# A nanobody against a Flavobacteriales DUF2513 protein

The starting design was a 124-residue nanobody seated against a largely helical surface of its target, a DUF2513 domain-containing protein from Flavobacteriales. All structures and effects on binding described here were computed rather than measured.

Target: MENLNKKWDALIKKLEKQFDDEMTLKGILYLIGIQELNFESYRFSREEKLDVLHVATCKVLCSFGYYKFDSIDEDGWPHFTELKAVKNLTENQQGLLMQEAILKYLA

Starting binder: EVQLLESGGGLVQPGGSLRLSCAASGFTFRDPLMSWVRQAPGKGPEWVSGIFSRTRAIYYARSVEGRFTISRDNSKNTLYLQMNSLRAEDTAVYYCAKASHFLYFDSVSAVEHRGQGTLVTVSS

The predicted pose of the binder on its target:
């Protein structure tokens, strides 16, 4: 934990340079979700972007035992089974978990 | 114009059941995360449950888990909440809601639009 903030800041700086734009946790999750969906088009409505973020969240948490991949449906959307409840963690613990999960996913 | 019309509320005894419906129009119902939010008299709003359309993931507040079931029918543009084993503390106005933001989707602050609500009263 002692260098989580340092690793997170480094990731943010790297991505901001790569995309020439401000980068947030939500933005990183969206990019991960786009990558995991592998659709030919990335034209999502503002509302559909919530599903994209959810895919990313489930995917990065798989290696931490919170989700497992289940299947891909007819429309190409992946489905995940919840194994442990994230809601049992405090908001601070959830934020730290997400940072660790994203760092591990992108490593 | 987004319209969300809740129905199915009423007076029920503890241990009883109700099924709420929400008819949606004015947007592509298949796209958004949909949720139920409730507000008890004199209290702040409380997120109850949410359901994603594409991923079909479903989440519940701890206070209702195991008793309530959320579902959606995209062909009818309708969101449902089946409420079983009702308790006095479930008394509230229940709102159908279209979410605009997620982070752990159990946040009430993510609600973009909601209907006028339907009153559920659980009392002996």
């Amino acid at each position: 934990m002692e260098n989580l903030n340092k690793k997170w800041d480094a990731l943010i700086k790297k991505l901001e340079k790569q995309f020439d734009d401000e980068m947030t946790l939500k933005g990183i999750l969206y990019l991960i979700g786009i990558q995991e969906l592998n659709f030919e088009s990335y034209r999502f409505s503002r509302e559909e972007k919530l599903d994209v973020l959810h895919v990313a969240t489930c995917k990065v948490l798989c290696s931490f035992g919170y989700y497992k991949f289940d299947s891909i449906d007819e429309d190409g959307w992946p489905h995940f089974t919840e194994l442990k409840a994230v809601k049992n963690l405090t908001e601070n613990q959830q934020g730290l978990l997400m940072q660790e999960a994203i760092l591990k996913y992108l490593a | 114009e987004v319209q969300l019309l809740e129905s199915g509320g009423g007076l029920v005894q503890p241990g009883g059941s109700l099924r709420l419906s929400c008819a949606a129009s004015g947007f592509t119902f298949r796209d958004p995360l949909m949720s139920w939010v409730r507000q008890a008299p004199g209290k702040g709003p409380e997120w109850v449950s949410g359901i994603f359309s594409r991923t079909r993931a479903i989440y519940y507040a701890r206070s209702v888990e195991g008793r309530f079931t959320i579902s959606r029918d995209n062909s009818k543009n309708t969101l449902y909440l089946q409420m079983n084993s009702l308790r006095a503390e479930d008394t509230a106005v229940y709102y159908c809601a279209k979410a605009s933001h997620f982070l752990y989707f159990d946040s009430v602050s993510a609600v973009e639009h909601r209907g006028q609500g339907t009153l559920v009263t659980v009392s002996s």

Residues are numbered sequentially along each chain, not by an antibody scheme. The binder's CDR2 loop lay against target D51 and H54, while CDR1 met the acidic target pair E47 and E48. CDR3 formed salt bridges with target R46 and E47 and placed an aromatic ring against target L29 and L53. Each variant was made from, and compared with, the best design so far, called the reference.

## Nonpolar side chains of CDR2 and CDR3

Binder F52 packed against target L50, D51 and H54. When F52→W was introduced, predicted binding weakened sharply. No reliable pose emerged, suggesting that the larger indole was hard to accommodate against this helix.

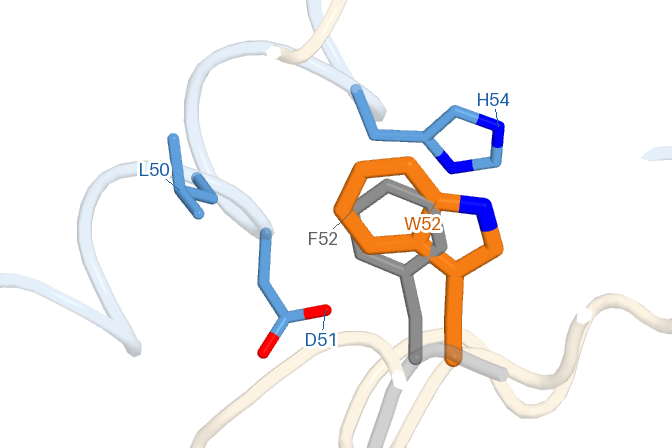
F52→W beside target L50, D51 and H54, with the old side chain gray, the new one orange and target residues blue. Each close-up shows one of several predicted models, with close polar atoms joined by dashes; the text follows the consensus of the predictions, so the two can differ.

L103→I altered a binder residue that only grazed target L25. Carrying it, the binder was predicted to bind much like the reference, which stayed in place. Isoleucine rested against target L29, apparently too small a gain to matter.

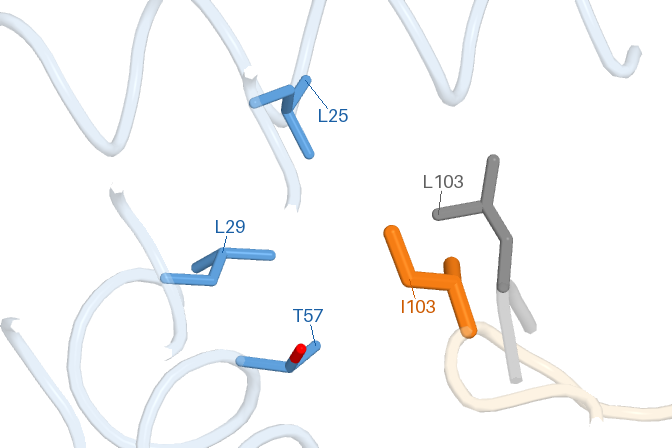
L103→I with target L25, L29 and T57.

F52→T replaced the ring lying on target L50, D51 and H54 with a small polar group. The variant was computed to bind far less strongly than the reference and could not be placed with confidence. With both a larger and a smaller residue disfavored, the site seemed to suit the size and shape of phenylalanine.

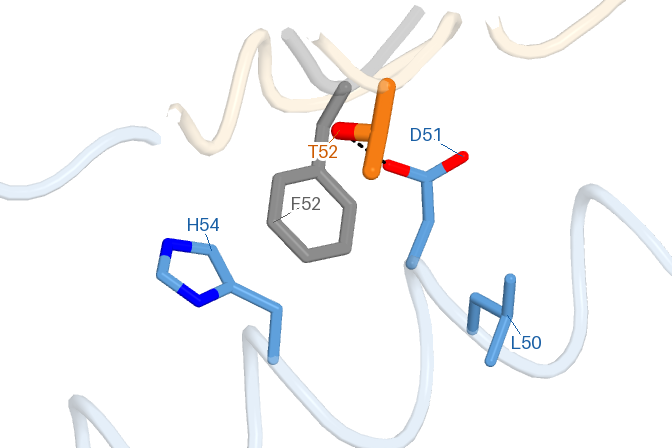
F52→T with target L50, D51 and H54.

F102→W enlarged the ring that sat on target L29 and L53. This variant was kept as the new reference, its predicted binding being better. Tryptophan retained both contacts, reached target K26 and L50, and hydrogen-bonded to target T57; binder L103 also settled against target M98. The indole probably suited this patch because it could cover more nonpolar surface while offering an NH to a polar neighbor.

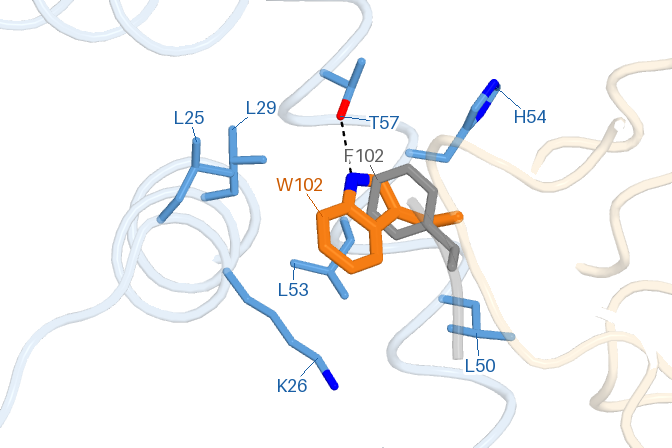
F102→W among target L25, K26, L29, L50, L53, H54 and T57.

## Around target E47 and L50

Binder P32 rested against target E47. With P32→S introduced, modelled binding improved, and the variant became the reference. Serine scarcely reached E47, but binder L33 now packed against target L50, and binder R54 against target E48. Binder D31 no longer lay near the like charge of E47, although binder K98 and L103 each lost some packing. Removing the rigid proline may have let the loop seat its other residues better.

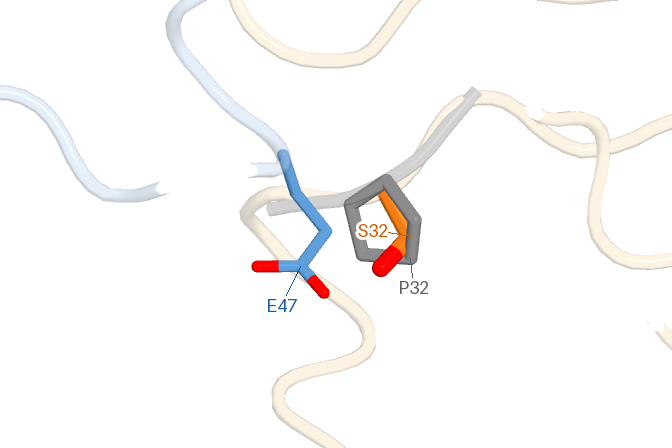
P32→S beside target E47.

A99→I added bulk where the binder only brushed target L50. The binder carrying it was predicted to bind better and took over as the reference. Isoleucine itself still hardly met L50, so direct contact did not explain the gain. Elsewhere, binder K98 regained its packing against target E47, binder Y104 hydrogen-bonded to the backbone of target E91, and binder R56 lost its salt bridge to target D73. The effect may have come through the shape of CDR3.

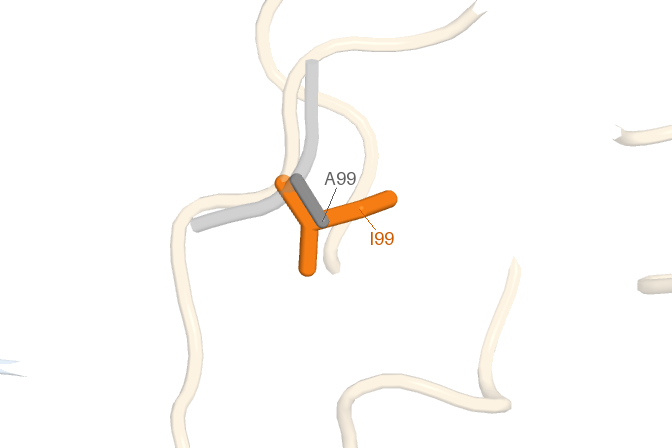
A99→I, with no target residue near enough to be drawn.

## Around target E91 and Q94

One variant combined L33→A and Y104→F. Binder L33 had leaned on target L50, while binder Y104 lay against target E91 and Q94 and bonded to the E91 backbone. Computed binding was far weaker than that of the reference. Phenylalanine kept the packing without the hydrogen bond, alanine barely reached L50, and binder W102 also lost its hold on L50. Uncovering that leucine was a plausible cost, but the two substitutions could not be judged separately.

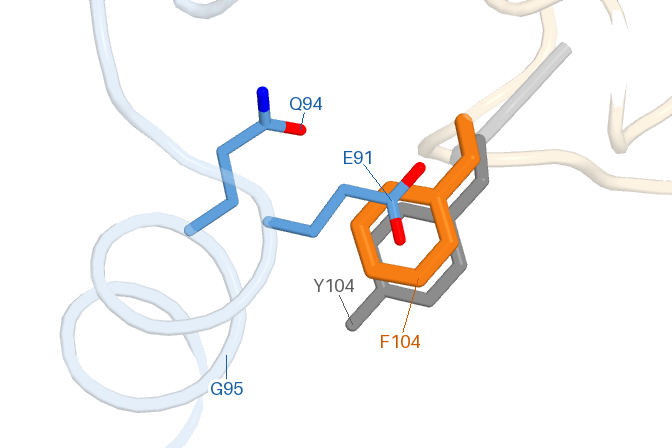
Y104→F with target E91, Q94 and G95.

Y104→S, made alone, removed the ring that lay against target E91 and Q94. The variant was dropped, with far worse predicted binding. Serine made no lasting contact with the target, and binder K98 lost its packing against target E47. A hydroxyl on so short a side chain apparently could not replace the reach and surface of tyrosine.

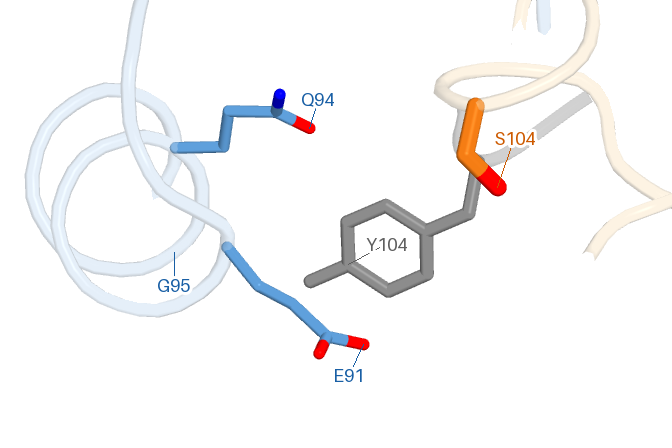
Y104→S with target E91, Q94 and G95.

## Polar contacts of CDR2 and CDR3

Binder R54 formed a salt bridge with target E48, made a backbone hydrogen bond to target D51, and packed against both and target W77. When R54→N was introduced, predicted binding fell steeply. No dependable pose was found, plausibly because asparagine had neither the charge nor the length for this acidic patch.

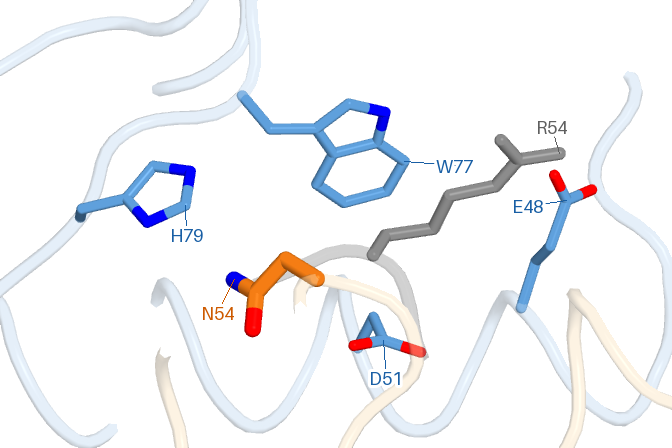
R54→N laid onto the reference pose, with target E48, D51, W77 and H79.

D106→Y replaced a binder aspartate in marginal contact with target K87. Carrying it, the binder was expected to bind about as well as the reference, and the change was not retained. Tyrosine packed against K87 and hydrogen-bonded to target Q94, and binder R56 recovered its salt bridge, but binder Y104 lost its bond to target E91. Gains and losses may have cancelled.

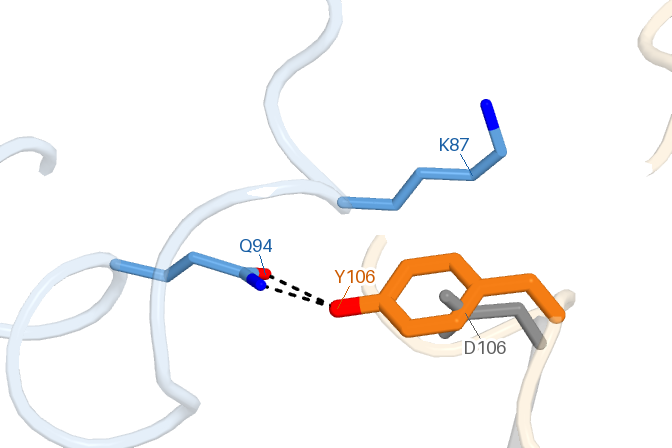
D106→Y with target K87 and Q94.

S53→G and S107→T together replaced binder serines that hydrogen-bonded to target D51 and E91, respectively. The variant was computed to bind more strongly and became the reference. Both bonds disappeared: glycine only skimmed D51, and T107 held no stable contact. Binder T55, however, gained packing against D51. Glycine may have let CDR2 settle more closely, though neither substitution could be credited alone.

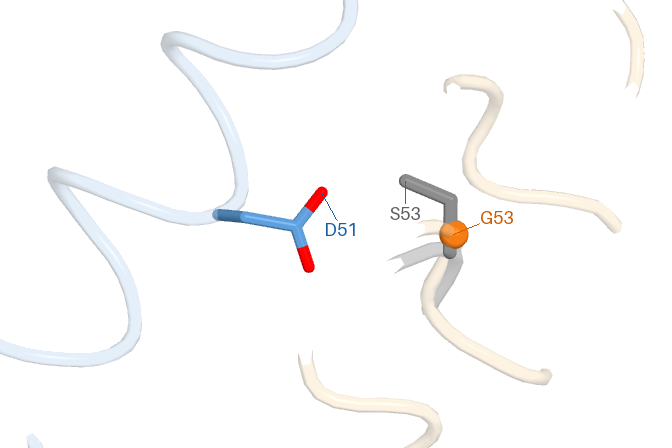
S53→G beside target D51.

## Between target T57 and M98

L103→Y put an aromatic ring where the binder lightly touched target T57, Q94 and M98. This variant was set aside, its modelled binding far worse. Tyrosine found no steady partner, and neighboring binder W102 lost both its packing against target L50 and its bond to T57. Since isoleucine had been tolerated here, the larger ring probably disturbed the seating of the tryptophan.

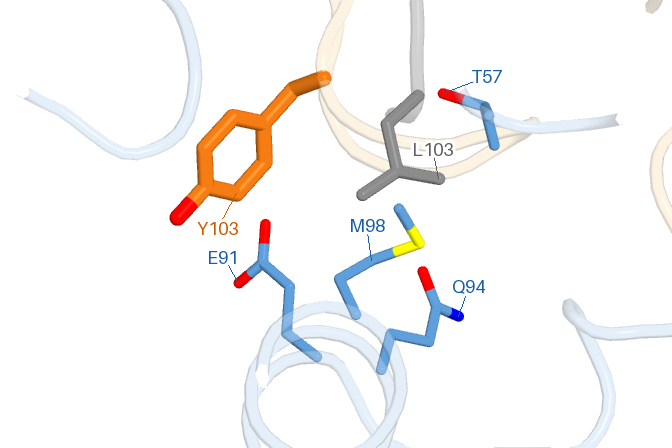
L103→Y with target T57, E91, Q94 and M98.

## CDR2 against target D51 and the nearby strands

Binder R56 by now made only glancing contact with target D73. With R56→G introduced, predicted binding stayed about the same, and the reference was unchanged. Glycine had no persistent contact, while binder T55 gained packing against target W77. The arginine side chain seemed to contribute little.

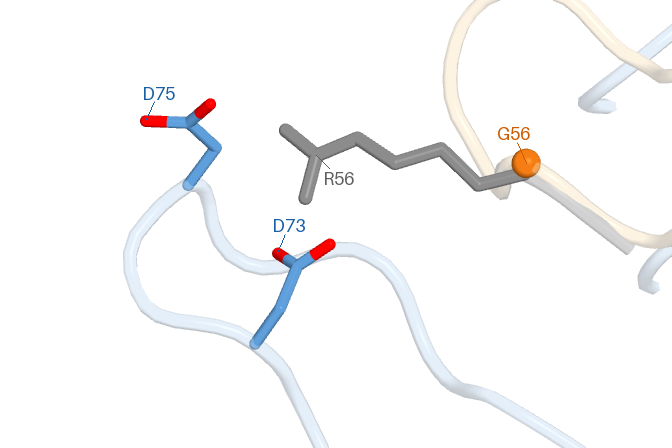
R56→G with target D73 and D75.

G53→Y placed a large side chain where the binder just skimmed target D51. Carrying it, the binder was predicted to bind far worse than the reference. Tyrosine engaged D51 no better, and despite some new packing elsewhere, binder T55 lost its packing against D51 and binder L33 against target L50. The bulk likely pushed these residues out of position.

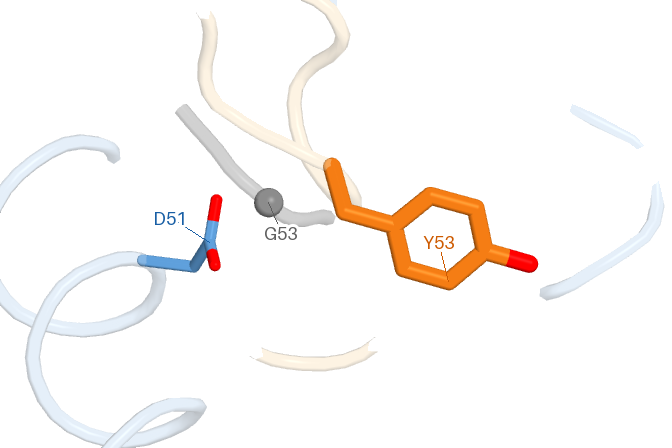
G53→Y beside target D51.

R54→G removed the binder side chain that paired with target E48 and lay along target D51 and W77. In the computed comparison, this variant bound far less strongly than the reference. As with asparagine, no trustworthy pose resulted, supporting the inference that the long, positive arginine anchored the loop.

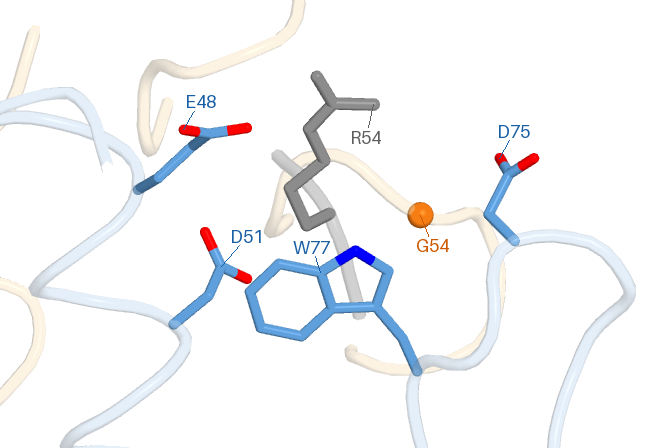
R54→G laid onto the reference pose, with target E48, D51, D75 and W77.

T55→S took a methyl group from a binder residue that packed against and hydrogen-bonded to target D51, with further backbone bonds to target D51 and H79. The variant was dropped, as predicted binding was worse. Serine preserved the hydrogen bonds but lost the packing, which suggested that the methyl contributed to the fit.

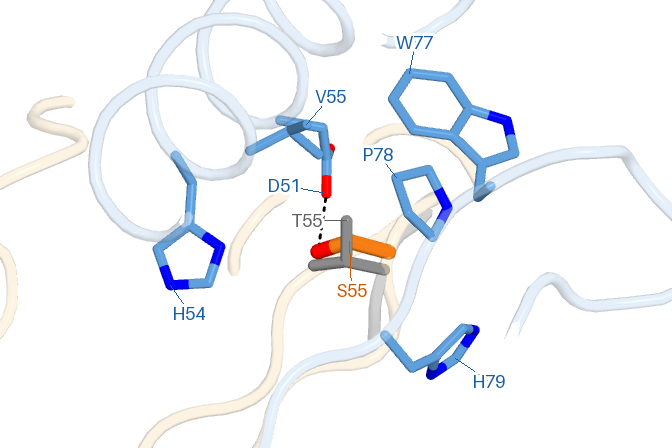
T55→S with target D51, H54, V55, W77, P78 and H79.

R56→L exchanged the binder arginine grazing target D73 for a nonpolar residue. With this substitution, predicted binding remained about level, and it was not carried forward. Leucine only brushed target H79, consistent with a peripheral position that demanded no particular side chain.

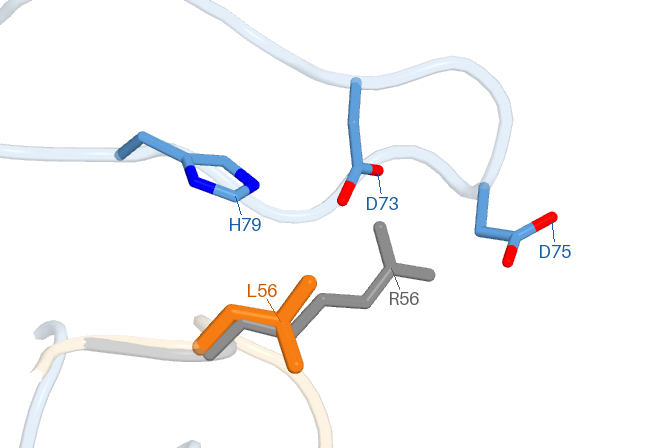
R56→L with target D73, D75 and H79.

## The whole interface

The best design carried P32→S, S53→G, A99→I, F102→W and S107→T. It was predicted to bind far better than the starting design, with a confidently modelled interface.

Final binder: EVQLLESGGGLVQPGGSLRLSCAASGFTFRDSLMSWVRQAPGKGPEWVSGIFGRTRAIYYARSVEGRFTISRDNSKNTLYLQMNSLRAEDTAVYYCAKISHWLYFDTVSAVEHRGQGTLVTVSS

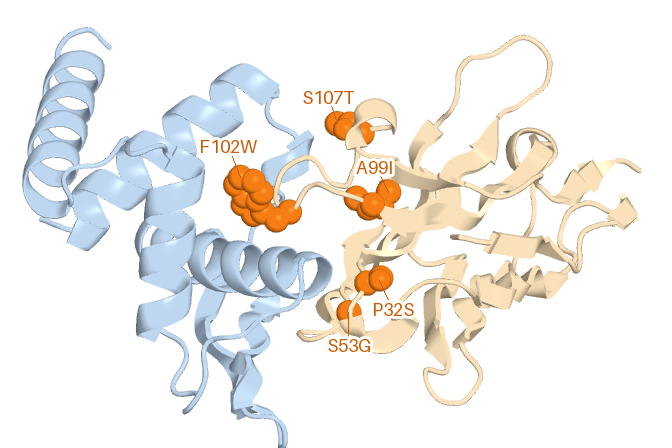
The final complex, with the target pale blue, the binder pale orange and side chains that differ from the start as orange spheres.

The predictions favored a binder anchored by CDR2 on the target helix bearing E48, D51 and H54. This meant phenylalanine at binder position 52, a long cationic arginine at 54, and threonine at 55 for both hydrogen bonds and packing. In CDR3 they favored tryptophan at 102, covering the target's leucines and bonding to its T57, and tyrosine at 104 against target E91 and Q94. That tyrosine's ring appeared more important than its hydrogen bond, which the best design lacked. Binder Y59, Y60, R62, K98 and E112 added polar contacts but were never varied.

Around these anchors, the predictions preferred serine at binder position 32 and isoleucine at 99, probably for indirect reasons, along with G53 and T107 as a pair. Binder L33 covered target L50, though its contribution was not isolated. Binder positions 56 and 106 tolerated the substitutions tried. The changes to avoid, by prediction, were resizing F52, shortening R54, T55 or Y104, and placing a bulky ring at binder position 53 or 103, where light contact with the target did not mean there was room to fill.